Substitutions in a minibinder against an S4 domain protein

The target was the S4 domain protein from Parvularcula bermudensis.

Target sequence: MRLPDLTTPSLRLDRWLWHARIFKTRALAARIVSQKGARVTRAGKTQKTTKPSFAIRPGDTLAIVQAQRAIILEVVALGDRRGPAREAQTLYRISDDSPATQGNGRTFPC

Starting binder sequence: SRARLKYYYNRFLDFQEFIENLIESFGKRNGWSEREIDRVVDFFQRIFDRIDDLFQRLLDLLQ

Predicted structure:
């Protein structure tokens, strides 16, 4: 039996989305994840989940629907609470192609 | 049935959102700071997490 990896912190995806102020309520975050799914890229591997309880980690790249649009977020930190907007903004970076796609950028479909 | 379980799960999410909005409305009427409101919401979310985990296990079981 393999021991769990206790050195990597994680948090429920729906709670992280609430901490980061991506959604107003955790229930809304859970609904979006369960109904529309989310894609998580970790160490170059992408998986789709419909579980609001999916364990998100720093370094993950997350693709989800917000306000009827696909958004891509890099998870920077998990946070220990839903703080004010400035604190919430430190938990993620918007993952876009502006600096990295100067030659051949692509729109990411969702 | 899995479809029936999903129906009840969505009703549970509706209830959660109702409670979160109720706490916000009550806190604003009573002069609570956003931090105080969020702390009370977080307390209820921890309770709801136990029920959500149960729903997820049951949904997996009915695959």
């Amino acid at each position: 039996m393999r021991l769990p990896d206790l050195t990597t912190p994680s948090l429920r995806l729906d709670r992280w989305l609430w901490h980061a102020r991506i959604f107003k309520t955790r229930a809304l975050a859970a609904r979006i994840v369960s109904q529309k799914g989310a894609r998580v890229t970790r160490a170059g591997k992408t998986q789709k989940t419909t579980k609001p309880s999916f364990a998100i980690r720093p370094g993950d790249t997350l693709a989800i629907v917000q306000a009827q649009r696909a958004i891509i977020l890099e998870v920077v930190a998990l946070g220990d609470r839903r703080g004010p907007a400035r604190e919430a903004q430190t938990l993620y970076r918007i993952s876009d192609d502006s600096p990295a796609t100067q030659g051949n950028g692509r729109t990411f479909p969702c | 049935s899995r479809a029936r379980l999903k129906y009840y799960y969505n009703r549970f999410l509706d209830f959660q959102e109702f409670i979160e909005n109720l706490i916000e409305s009550f806190g604003k009427r009573n002069g609570w700071s956003e931090r105080e409101i969020d702390r009370v919401v977080d307390f209820f979310q921890r309770i709801f997490d136990r029920i959500d985990d149960l729903f997820q296990r049951l949904l997996d079981l009915l695959q």

All structures and binding outcomes described here were computed predictions, not measurements.

Round 1 tried Glu34Arg in the binder's second helix. Its predicted effect was to weaken binding greatly. Glu34 had formed a salt bridge with the target's Arg21, whereas the arginine found no steady partner, and the binder's Asp38 lost its own bridge to Arg21. Reversing the charge beside a positive residue probably undid both pairings. The starting design remained the baseline.

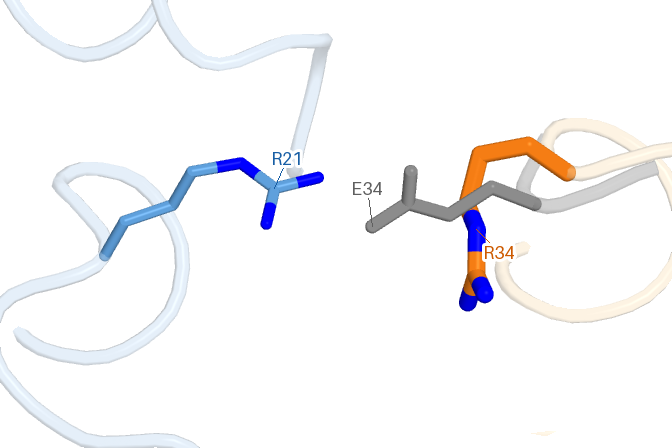
Glu34Arg beside the target's Arg21, with the old side chain in gray, the new one in orange and target residues in blue. The close-ups each come from a single predicted structure, whose polar contacts are dashed; the description keeps to bonds found in a majority of the models.

In round 2, the Glu17Asn variant was set against the baseline, and its predicted binding was far inferior. Glu17, in the first helix, had only grazed the target's Thr25, Ala27 and Leu28. Asparagine gained a hydrogen bond to Thr25, but the binder's Asp38 lost its salt bridge to the target's Arg82. The new bond may have been poor compensation for giving up a negative charge near such a basic surface.

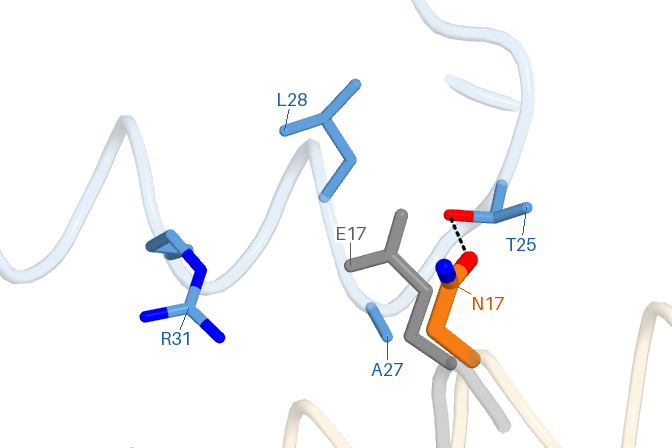
Glu17Asn with the target's Thr25, Ala27, Leu28 and Arg31.

Leu13Met, in round 3, made modelled binding much weaker. Both side chains packed from the first helix against the target's Ala30 and Arg31, so the contacts offered little explanation. Branched leucine may have fitted this patch better than the more flexible methionine.

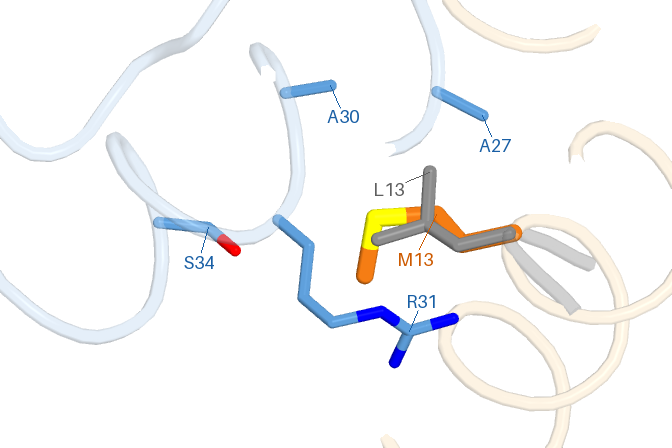
Leu13Met with the target's Ala27, Ala30, Arg31 and Ser34.

Round 4 brought Arg35Lys, and the predicted verdict was destabilizing for binding. Either residue placed a positive charge on the second helix close to the target's Arg81. With that arrangement unchanged, the contacts did not account for the decline.

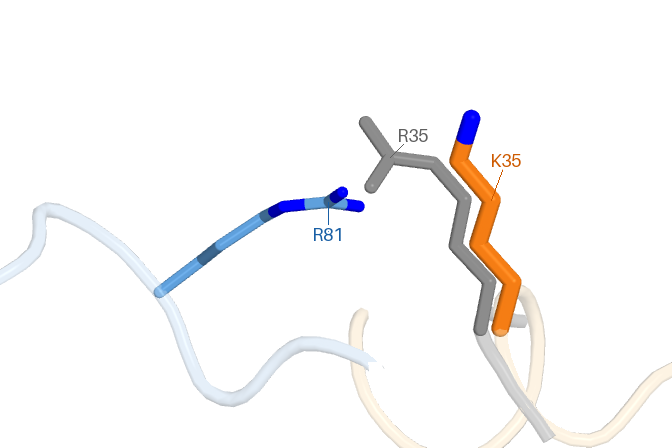
Arg35Lys beside the target's Arg81.

With Tyr9Phe in round 5, the complex was predicted to hold together far less tightly than the baseline. Tyr9, in the first helix, had brushed the target's Ala30, Ser34 and Pro52, while phenylalanine brushed only Ser34. The substitution removed just a hydroxyl, which suggested that this group mattered, although no hydrogen bond from it to the target was seen.

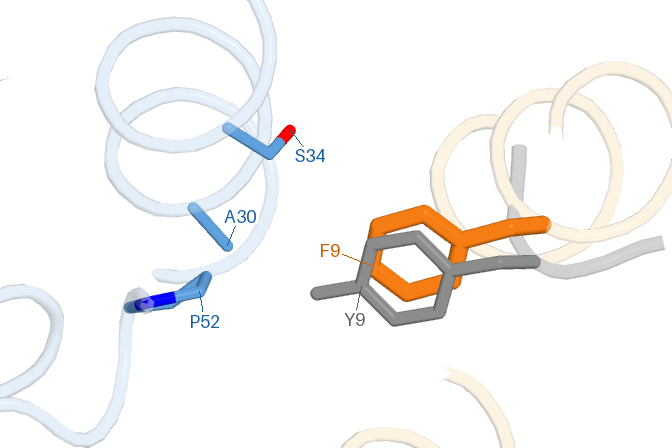
Tyr9Phe with the target's Ala30, Ser34 and Pro52.

What Gln56Gly did in round 6 was leave predicted binding about as it was. Gln56, late in the second helix, had lightly touched the target's Lys51, Pro52 and Ser53, and glycine made no lasting contact. Those touches apparently contributed little. Like the substitutions before it, this one was not kept.

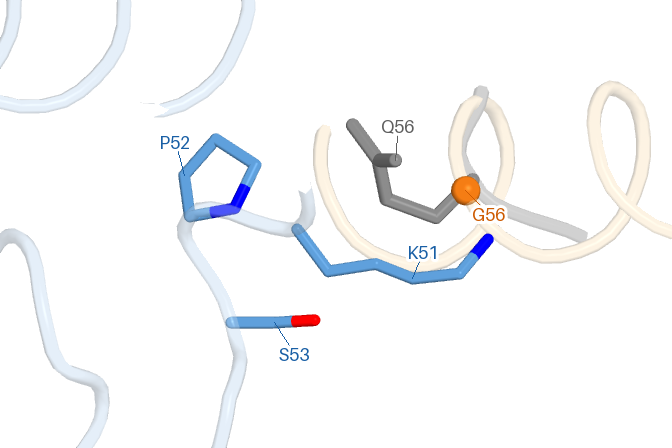
Gln56Gly with the target's Lys51, Pro52 and Ser53.

Round 7 compared Asp53Ser with the baseline, and their computed binding was essentially indistinguishable. The binder's Asp53 had formed a salt bridge with the target's Arg12, which serine could not maintain. The binder's Asp49 and Asp52 also paired with that arginine, perhaps making a third partner redundant.

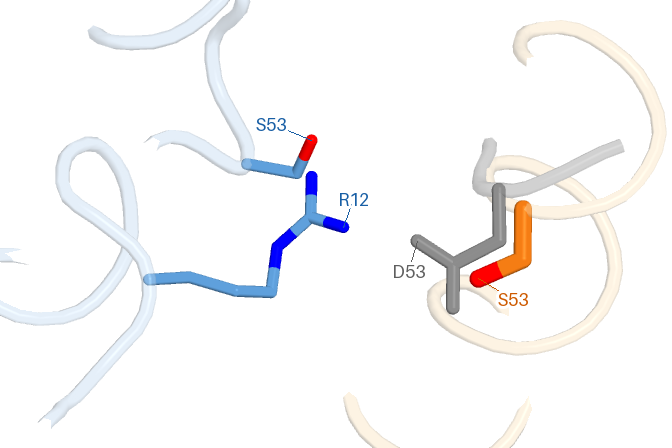
The binder's Asp53Ser with the target's Arg12 and Ser53.

Glu20Leu, in round 8, made predicted binding far weaker. From the first helix, Glu20 had packed against the target's Thr25 and hydrogen bonded to the backbone of Arg26 and Ala27. The variant could not be placed reliably on the target, so its contacts were unknown. A plausible reading was that those backbone groups needed a hydrogen bond acceptor, which a leucine side chain lacks.

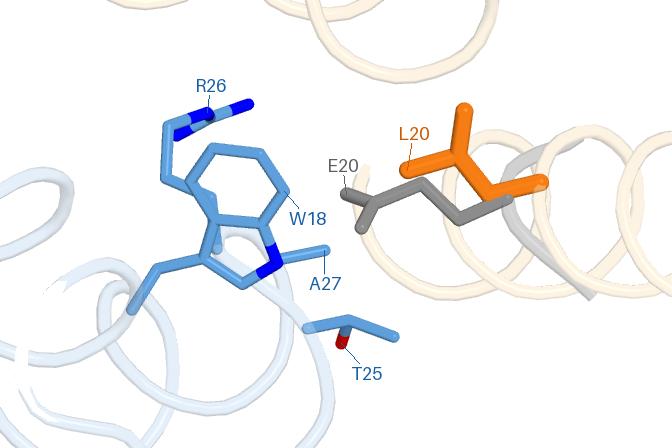
Glu20Leu with the target's Trp18, Thr25, Arg26 and Ala27.

Round 9 tested Arg46Lys, which came out neutral for predicted binding. Arg46, in the second helix, had sat near the like charge of the target's Arg15, and lysine only just reached that residue. Easing this apparent repulsion brought no clear benefit.

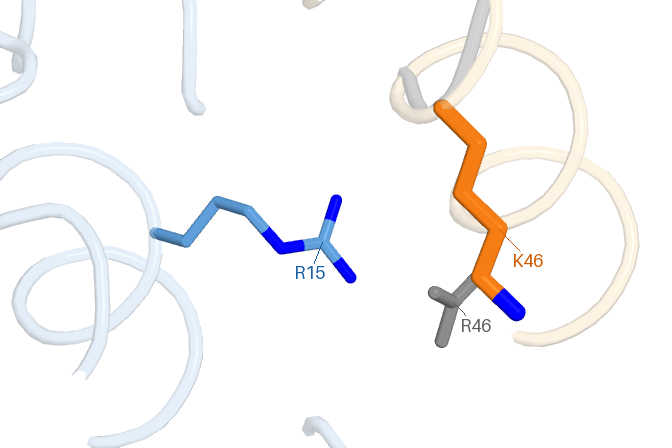
Arg46Lys beside the target's Arg15.

In round 10, the Asp42Tyr complex was expected to be about as tight as the baseline. Asp42, midway along the second helix, had formed a salt bridge with the target's Arg15 and rested against Trp18. Tyrosine packed against both, so its broad ring may have made up for the lost charge pair. The baseline was still the starting design.

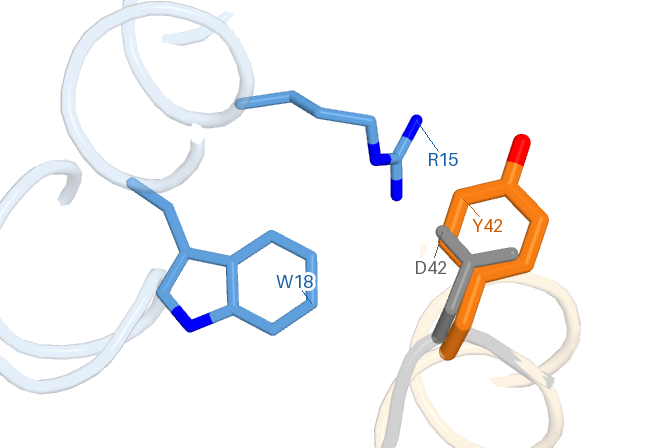
Asp42Tyr with the target's Arg15 and Trp18.

Round 11 tried Asp49Glu, and its predicted effect was to strengthen binding. Asp49, in the second helix, had formed salt bridges with the target's Arg12, Arg15 and Arg26. Glutamate kept the latter two, traded the Arg12 bridge for a backbone hydrogen bond, and packed against all three arginines instead of Arg12 alone. The extra methylene seemed to seat the charge better in this cluster, despite bringing it near the target's Asp14. This variant became the baseline.

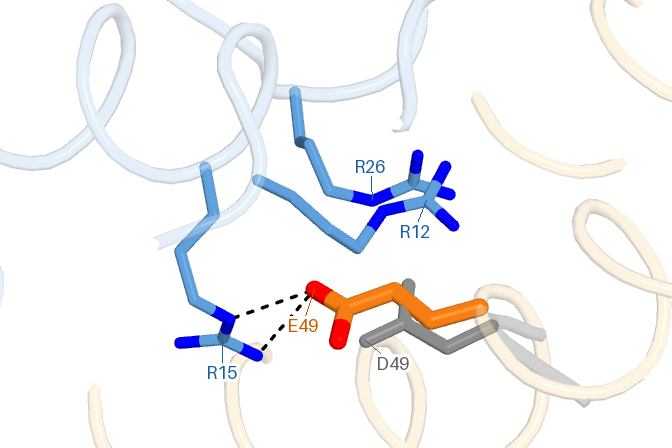
Asp49Glu with the target's Arg12, Arg15 and Arg26.

In round 12, Glu24Asp was set against that baseline, and its modelled binding was inferior. Glu24, in the first helix, had formed a salt bridge with the target's Lys24, but aspartate held no stable contact. The charge was the same, so the shorter side chain probably could not reach. Glu24 stayed.

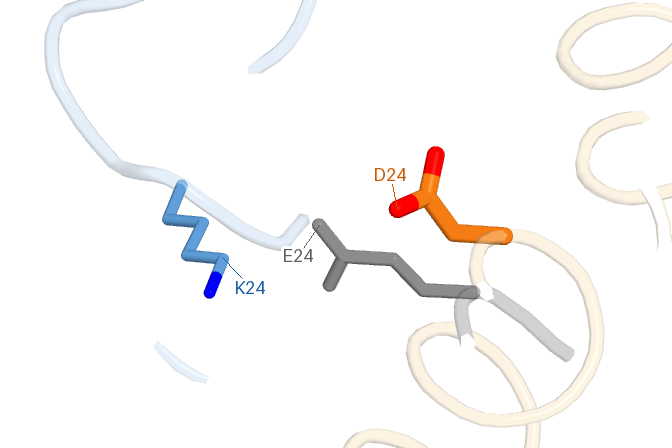
The binder's Glu24Asp beside the target's Lys24.

Arg35Tyr, in round 13, made predicted binding no different to speak of, and was not kept. Tyrosine removed the like-charge pairing with the target's Arg81 and only skimmed that residue. Since lysine had fared worse here and a neutral ring no better, charge alone did not explain this position.

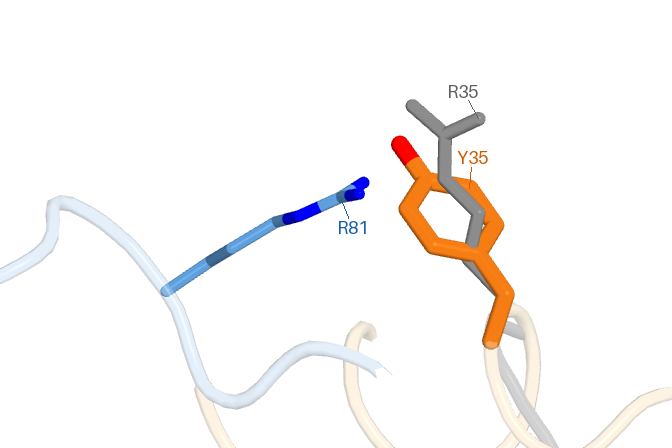
Arg35Tyr beside the target's Arg81.

Round 14 introduced Gln45Asp, which was computed to stabilize binding. In the baseline, Gln45 had packed from the second helix against the target's Trp18 and Arg26. Aspartate gave up Trp18 but stayed against Arg26 and formed a salt bridge with it. A second acid for that arginine, one helical turn from the binder's Glu49, likely outweighed the lost packing. The new baseline carried both Asp49Glu and Gln45Asp.

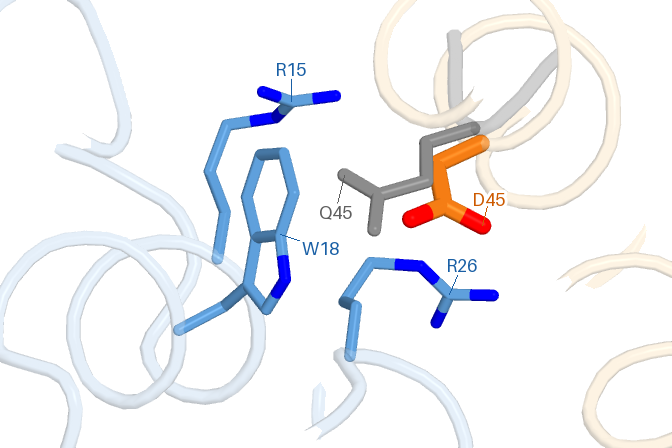
Gln45Asp with the target's Arg15, Trp18 and Arg26.

With Glu49Gln in round 15, the complex was predicted to be far less tight than the baseline. Glutamine kept its packing against the target's Arg12 but lost the backbone hydrogen bond and the salt bridges to Arg15 and Arg26. Because glutamine is nearly the same size as glutamate, the earlier gain here appeared to need charge as well as length. Glu49 was retained.

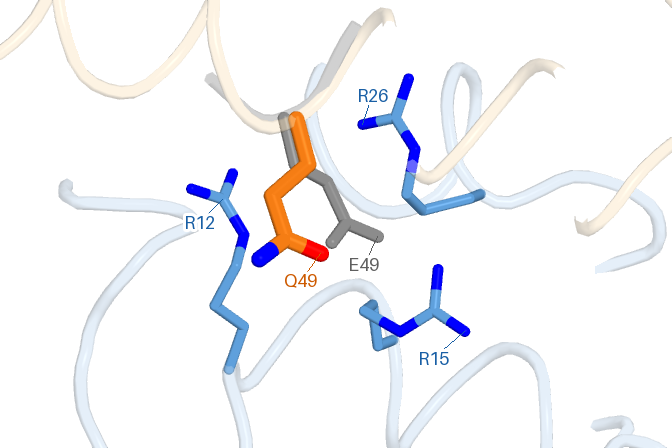
Glu49Gln with the target's Arg12, Arg15 and Arg26.

What Asp60Phe did in round 16 was leave modelled binding roughly unchanged. Asp60, near the end of the second helix, had paired with the target's Lys51, while phenylalanine settled against nothing on the target. This outlying salt bridge seemed dispensable, but the substitution offered no gain and was dropped.

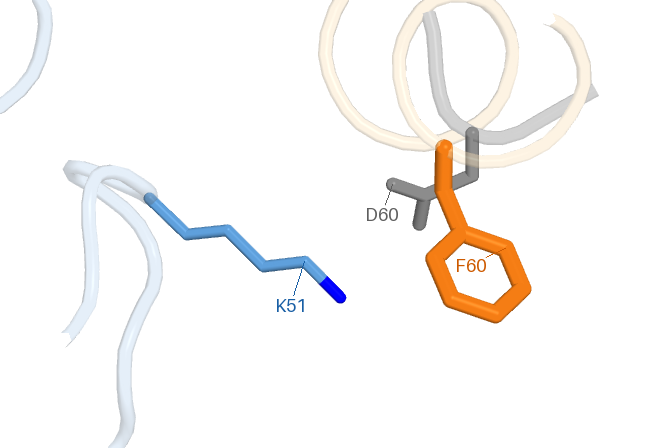
Asp60Phe beside the target's Lys51.

Round 17 compared Phe48Tyr with the baseline, and predicted binding was much the same. Both rings, on the second helix, made only glancing contact with the target's Arg26, and the added hydroxyl found no hydrogen bond partner on the target. Phe48 stayed.

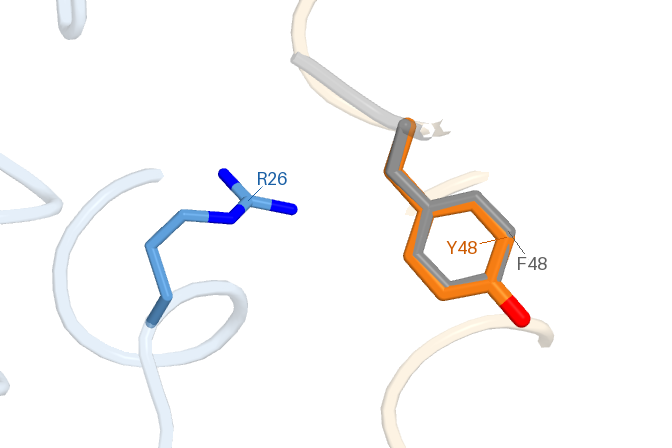
Phe48Tyr beside the target's Arg26.

The best design overall was therefore the round 14 variant, with Gln45Asp and Asp49Glu. It was predicted to bind far better than the starting design, and its interface was modelled with confidence.

Final binder sequence: SRARLKYYYNRFLDFQEFIENLIESFGKRNGWSEREIDRVVDFFDRIFERIDDLFQRLLDLLQ

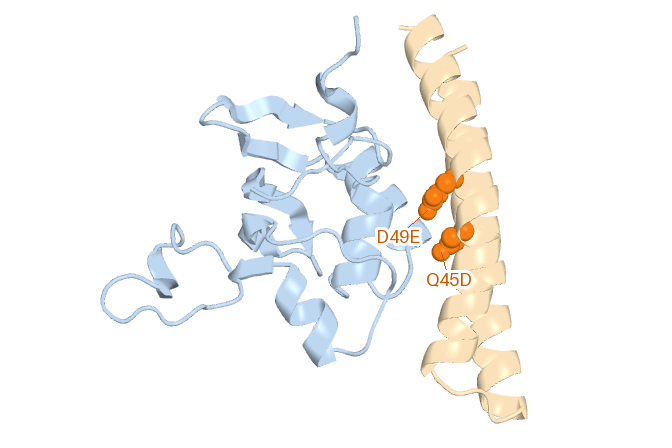
The whole final complex, with the target in pale blue, the binder in pale orange and the side chains that differ from the start as orange spheres.

For this arginine-rich target, the predictions favored well-placed acidic side chains of the right length. On the binder's second helix, that meant Glu49 among the target's Arg12, Arg15 and Arg26, Asp45 beside Arg26, and Glu34 facing Arg21. On the first helix, it meant Glu20 at the target's backbone around Ala27, Glu24 reaching Lys24, and Glu17, which bridged to Arg31 in the final model. The binder's Leu13 and Tyr9 were also preferred over close chemical relatives. Its Asp14, Gln16, Asp38, Val41 and Asp52 contacted the target too, but were never varied.

The predictions argued against neutralizing binder positions 17, 20 or 49, reversing the charge at 34, shortening 24, or putting lysine at 35. Positions 42, 46, 48, 53, 56 and 60 each tolerated the one substitution tried, even where it cost a salt bridge. What the predictions favored most was an acid that could reach and pack against the target's cluster of arginines.